# Substitutions in a nanobody against a Priestia flagellar brake protein

The target is a flagellar brake protein from Priestia, possibly a single domain of it.

Target sequence: MIKAGMRLTLESGHRESTLQQTYRCKVVEFTEDVIYISYPLNEETQRSAFLLKGTKLLATFIGYNQNVYTFPTEVTGREIKGMPVVKLFYPGDKKLKSIQRRNFSVCRLQ

Starting nanobody, numbered sequentially along the chain: DVQLVESGGGLVQPGGSLRLSCAASESIVGLVMMAWYRQGPGEQRELVAVIFIDDETLYADSVKGRFTISRDNAKNMVYLLMSNLRPEDTAVYYCNRDDSAPWGQGTQVTVSS

Backbone model:
Amino acid sequence: MIKAGMRLTLESGHRESTLQQTYRCKVVEFTEDVIYISYPLNEETQRSAFLLKGTKLLATFIGYNQNVYTFPTEVTGREIKGMPVVKLFYPGDKKLKSIQRRNFSVCRLQ
Amino acid sequence: DVQLVESGGGLVQPGGSLRLSCAASESIVGLVMMAWYRQGPGEQRELVAVIFIDDETLYADSVKGRFTISRDNAKNMVYLLMSNLRPEDTAVYYCNRDDSAPWGQGTQVTVSS
């Protein structure tokens, strides 16, 4: 379901906390259990974000069917794949949650 | 508006060493990463080495074990120590940062017998 070139939105921190941060990135490469993403940009500051290994995130993407999917993930490392990339754990398609379009907040992800 | 100036390039024989320097016009302490890139004749610019804010380093496979990236926050400098140089390391070397600053002029490294 996830392919190279797809955009991901990442959320960190507690949902009810003023410390919640939202990032955007692109999938650079995908394997069975690892997503390699471009270095995330903080959507508020428009600057690269440093995400520690072990950081837990909620990832969101729009599938080809225009449905919105979310899944839990974690930063597992950093690597060079022609560019600096971040490694995210992919928990498998069974962990995807579909969000109906009318329940989706576009402003939170833009 | 940060300016990056590369220096330290030159002509060297195979097996030789050089240290490249990157001087930044403002503090590098808060940057998420600093990196060295290179571009050989007729080639695309490629990432060579990265140093992150927590001092973790990453290297392209082609230079791993031969090149070392480092930084000196007090002097506002980033370095690339190149050892055991090969003809294929011939390129213009550039440093850059995580916020899309313009590329500098680079510094030419030529490895030739």

Every structure and outcome described here is computed, and none has been confirmed by experiment.

## D54P

The first candidate places proline at binder position 54 in CDR2, where aspartate lies against target Phe50 and forms a salt bridge with target Arg78. It ranks far worse than the starting design. No reliable binding geometry is predicted, probably because proline removes the charge that pairs with Arg78 and restricts the loop backbone.

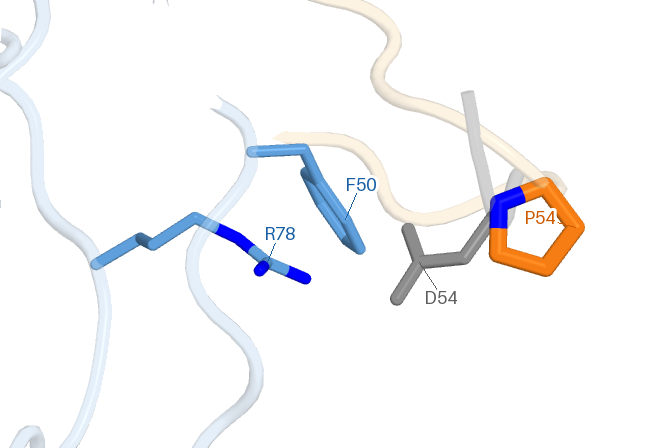
D54P laid onto the earlier pose near target Phe50 and Arg78, with the old side chain gray, the new one orange and target residues blue. The close-ups each come from a single predicted structure, whose polar contacts are dashed; only those that persist from model to model count as bonds in the text.

## R97H

Binder Arg97 in CDR3 sits close to the like charge of target Arg47. Changing it to histidine is predicted to be harmful. His97 makes no consistent contact, and neighboring Asp98 stops resting against target Ser48. Any relief from charge repulsion may be outweighed by a shift in the loop.

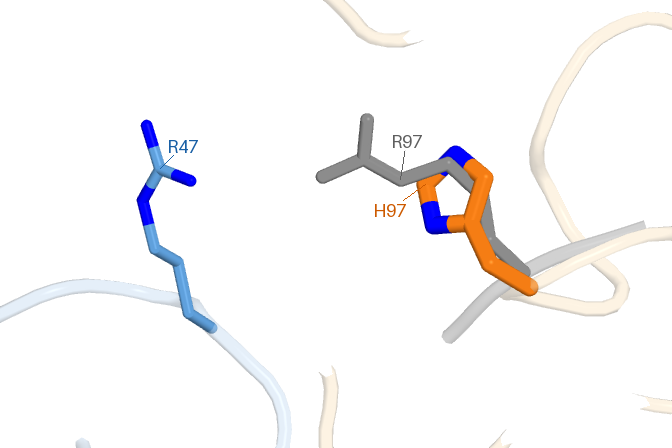
R97H with target Arg47.

## I53L and L58F

This candidate changes two CDR2 residues: Ile53, which contacts target Phe50, and Leu58, which lies across target Arg78, Glu79 and Ile80. The pair comes out far behind in the prediction, and the binder cannot be placed with confidence. Both new side chains are hydrophobic, so altered shape is a plausible cause, but neither substitution can be singled out.

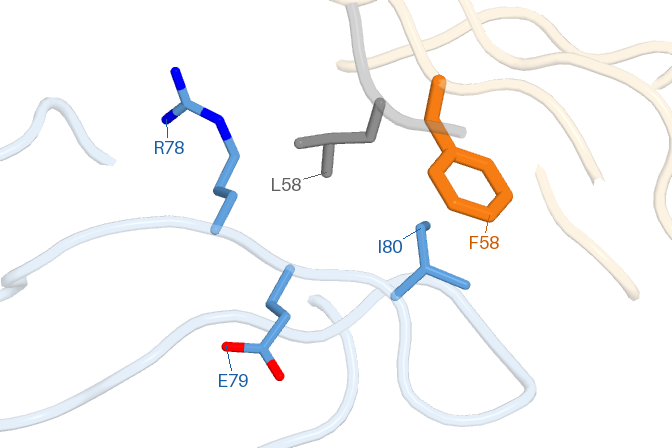
L58F with target Arg78, Glu79 and Ile80.

## L58P

Here binder Leu58 alone becomes proline, at the same target strand running from Arg78 to Ile80. Predicted affinity is much lower, and the arrangement of the complex is uncertain. Proline probably cannot span the surface that leucine covers, and it may also distort the backbone.

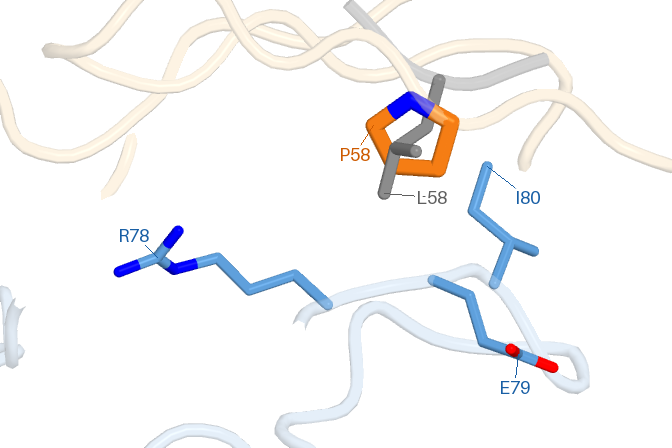
L58P with target Arg78, Glu79 and Ile80.

## F52V

Binder Phe52 in CDR2, which rests against target Tyr39 and Arg78, is replaced by valine. The substitution is predicted to be severely damaging. No dependable complex emerges, which suggests that a small branched side chain cannot stand in for the broad ring.

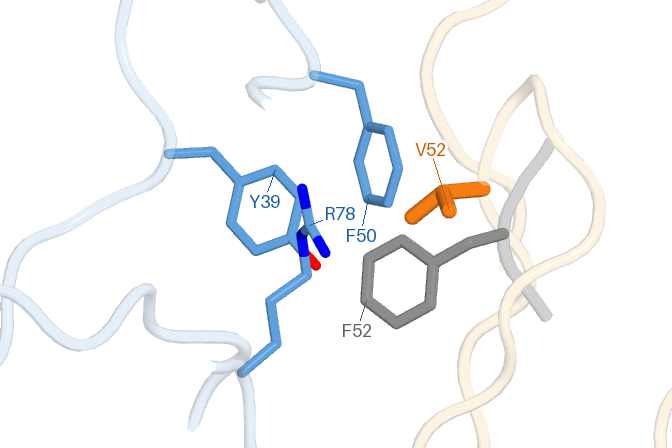
F52V with target Tyr39, Phe50 and Arg78.

## L31A

Binder Leu31 in CDR1 has no lasting contact with the target and is shortened to alanine. This candidate ranks better than the starting design and becomes the running best. Ala31 makes no regular contact either, but binder Arg97 is no longer close to target Arg47. The benefit may therefore be indirect, through a loop adjustment that separates two positive charges.

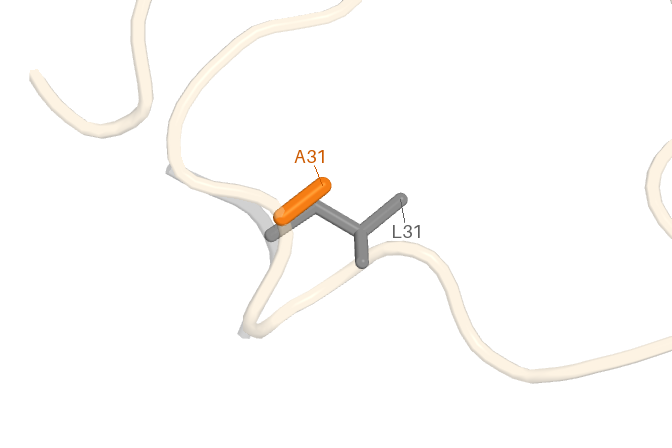
L31A, with no target residue close enough to be drawn.

## L58Y

With Ala31 carried forward, tyrosine replaces binder Leu58, which contacts target Arg78, Glu79 and Ile80. The candidate comes out behind the running best in the prediction. Tyr58 retains only Ile80, binder Val50 loses its own contact with that residue, and binder Arg97 again approaches target Arg47. The bulkier ring seems to unsettle the fit around Ile80.

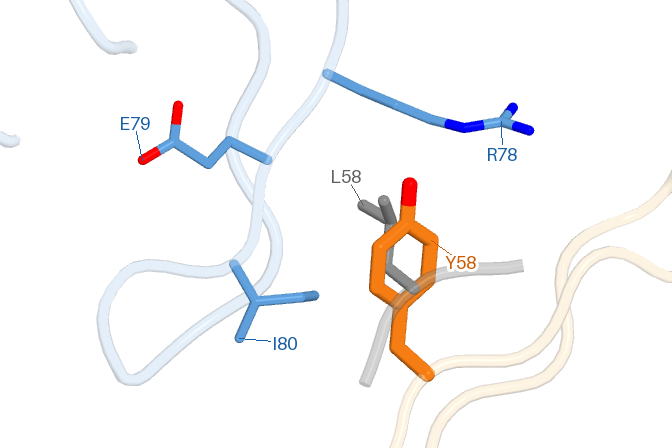
L58Y with target Arg78, Glu79 and Ile80.

## L58T

Threonine is the next replacement for binder Leu58, against the same three target residues. It ranks far worse, and the prediction settles on no trustworthy geometry. Threonine is shorter and more polar, and the results at this position together suggest a need for leucine's particular size and shape.

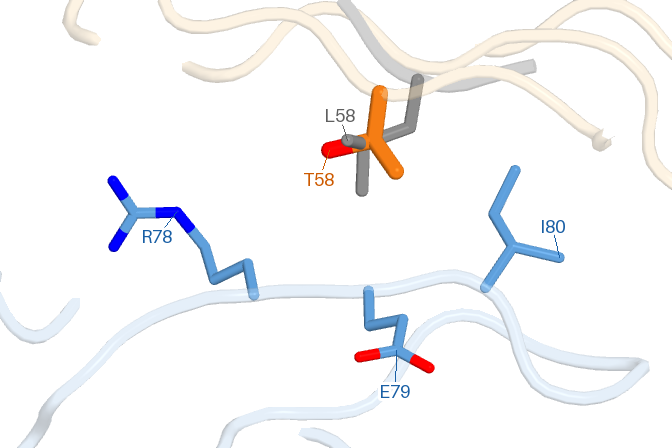
L58T with target Arg78, Glu79 and Ile80.

## I53R

Binder Ile53, the CDR2 residue against target Phe50, becomes arginine. The substitution is predicted to be advantageous and joins Ala31 in the running best. Arg53 keeps the Phe50 contact and gains no other partner. Its long chain and flat, charged tip could suit an aromatic ring, although the contacts alone do not explain the gain.

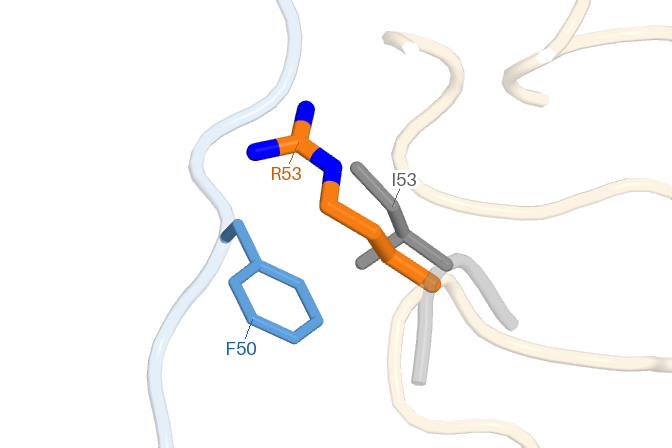
I53R with target Phe50.

## S100E

Glutamate replaces binder Ser100, a CDR3 residue with no persistent target contact. Predicted affinity is essentially unchanged, so the running best keeps serine. Glu100 does form a salt bridge with target Arg47. Such a pair may gain little if it is exposed, since water already satisfies both charges.

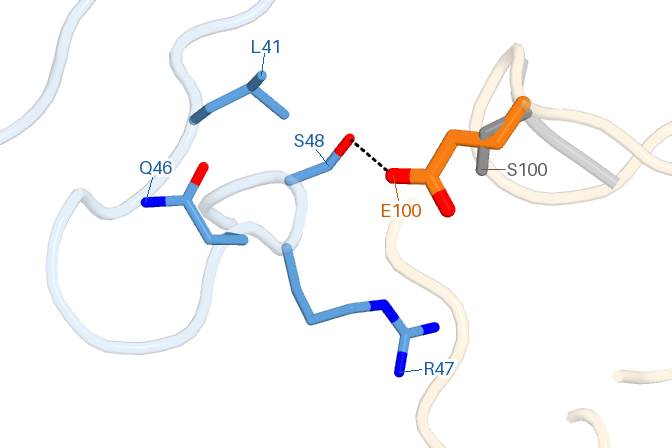
S100E with target Leu41, Gln46, Arg47 and Ser48.

## F52H

This candidate exchanges binder Phe52, against target Tyr39 and Arg78, for histidine. It falls far behind in the prediction. His52 nevertheless touches both residues, reaches target Phe50 and hydrogen-bonds to Tyr39, so lost contacts do not account for the result. A smaller, more polar ring may be a poor match for a site that favors a broad nonpolar face.

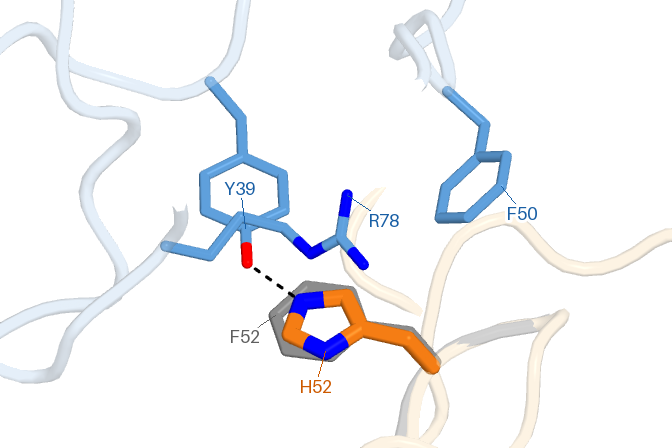
F52H with target Tyr39, Phe50 and Arg78.

## F52I

Isoleucine now replaces the binder's Phe52 ring beside target Tyr39 and Arg78. The change is predicted to be very harmful and leaves the binder's placement in doubt. As with valine, hydrophobicity without a flat ring appears insufficient.

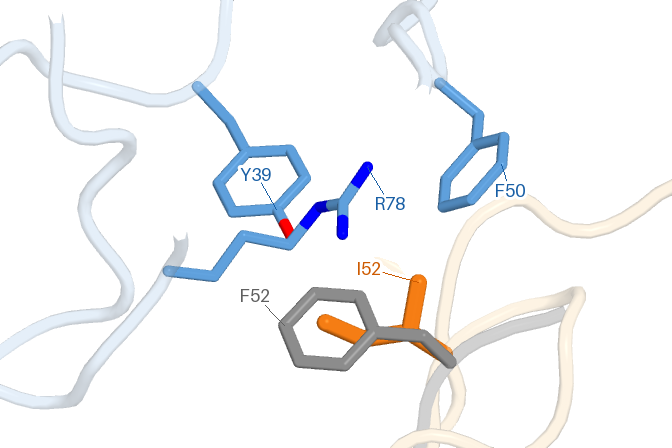
F52I with target Tyr39, Phe50 and Arg78.

## Y59T and D99Q

Two binder residues change together. Tyr59 in CDR2 only grazes target Ile80. Asp99 in CDR3, which paired with target Arg47 in the starting design, lies against target Pro84 in the running best. The candidate ranks better, and both substitutions are carried forward. Thr59 still brushes Ile80 and Gln99 still meets Pro84, so the contacts offer no clear explanation. A neutral amide may sit more comfortably than a carboxylate beside nonpolar proline, but the gain cannot be assigned to either substitution.

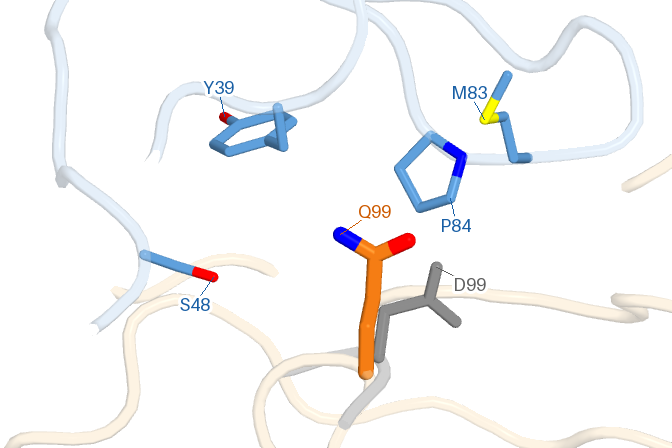
D99Q with target Tyr39, Ser48, Met83 and Pro84.

## F52R

Arginine is substituted for binder Phe52, which contacts target Tyr39 and Arg78. Predicted affinity is far lower than for the running best. The binder adopts a different pose, in which Arg52 forms a salt bridge with target Glu74. The original site probably accommodates neither the loss of the ring nor a positive charge next to Arg78.

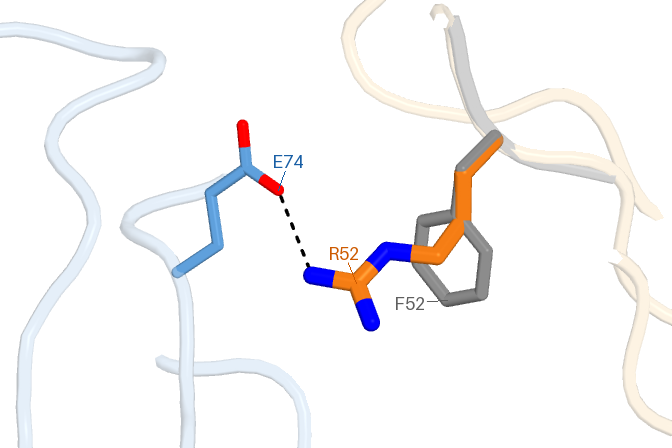
F52R with target Glu74, showing the old binder laid onto the new pose.

## T59K

Binder Thr59, in marginal contact with target Ile80, becomes lysine. The substitution is predicted to be tolerated but brings no gain, and threonine stays. Lys59 makes the same faint contact, and its charge finds no partner on the target.

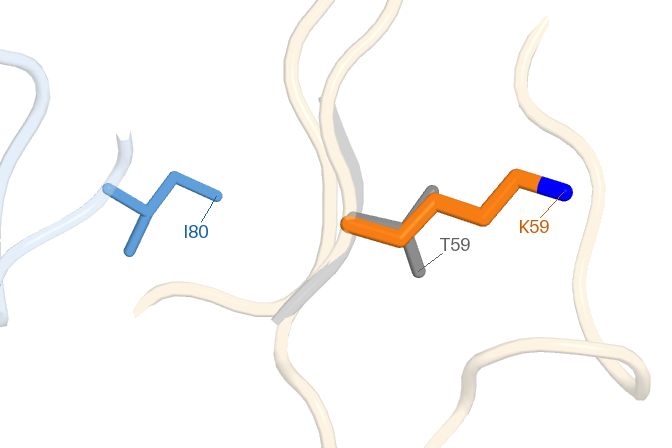
T59K with target Ile80.

## T59M

Methionine replaces the same binder Thr59 at the edge of target Ile80. This candidate ranks about level with the running best and is not kept. Met59 also only skims Ile80. Similar results for polar, charged and hydrophobic side chains suggest that this position contributes little directly.

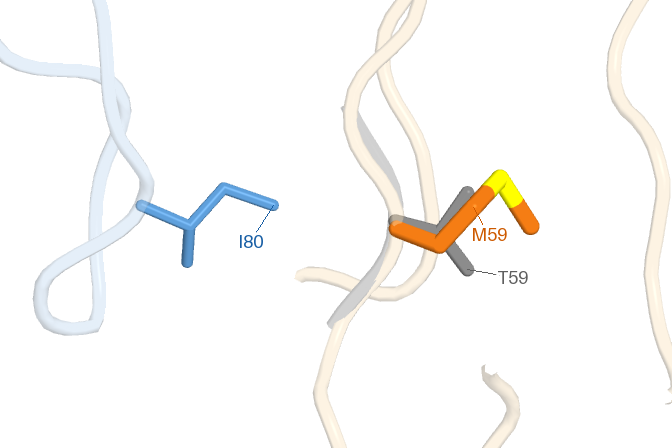
T59M with target Ile80.

## The best design

The best design overall carries L31A, I53R, Y59T and D99Q. It ranks far better than the starting nanobody, and its interface is predicted with confidence.

Final sequence: DVQLVESGGGLVQPGGSLRLSCAASESIVGAVMMAWYRQGPGEQRELVAVIFRDDETLTADSVKGRFTISRDNAKNMVYLLMSNLRPEDTAVYYCNRDQSAPWGQGTQVTVSS

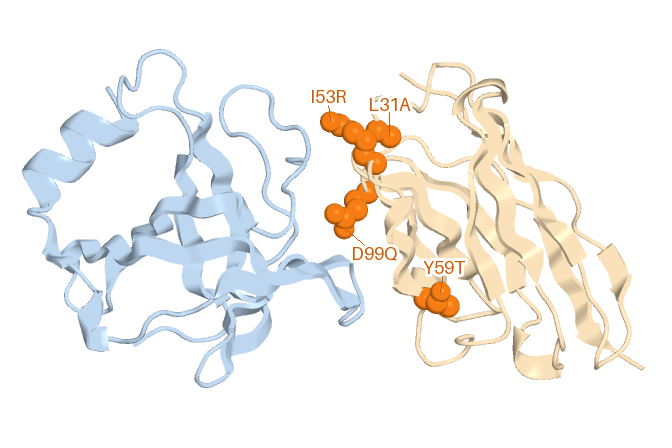
The final complex, with the target pale blue, the binder pale orange and the side chains that differ from the start as orange spheres.

## What the predictions favor against this target

The predictions favor a binder that covers target Tyr39, Phe50, the strand from Arg78 to Ile80, and Pro84, chiefly through CDR2. Binder position 52 calls for phenylalanine against Tyr39 and Arg78, and position 58 for leucine along the strand. Binder Asp54 and Glu56 supply negative charge to Arg78, and Asp54 also touches target Phe50 and Leu52. At binder position 53, arginine is favored over isoleucine beside Phe50.

Nonpolar binder residues complete the modelled interface, although none is varied here. Val32 and Met33 flank target Tyr39, Val50 meets Ile80, and framework Leu47 covers Ile80, Met83 and Pro84. Away from this core, the predictions favor alanine over leucine at binder position 31, and Gln99 in combination with Thr59. Lysine and methionine serve about as well as threonine at 59.

The binder substitutions to avoid are aliphatic, polar or charged replacements for Phe52, shorter or aromatic replacements for Leu58, proline at 54 and histidine at 97. An added salt bridge or hydrogen bond does not by itself raise predicted affinity, and preserving the close fit of CDR2 appears to matter more.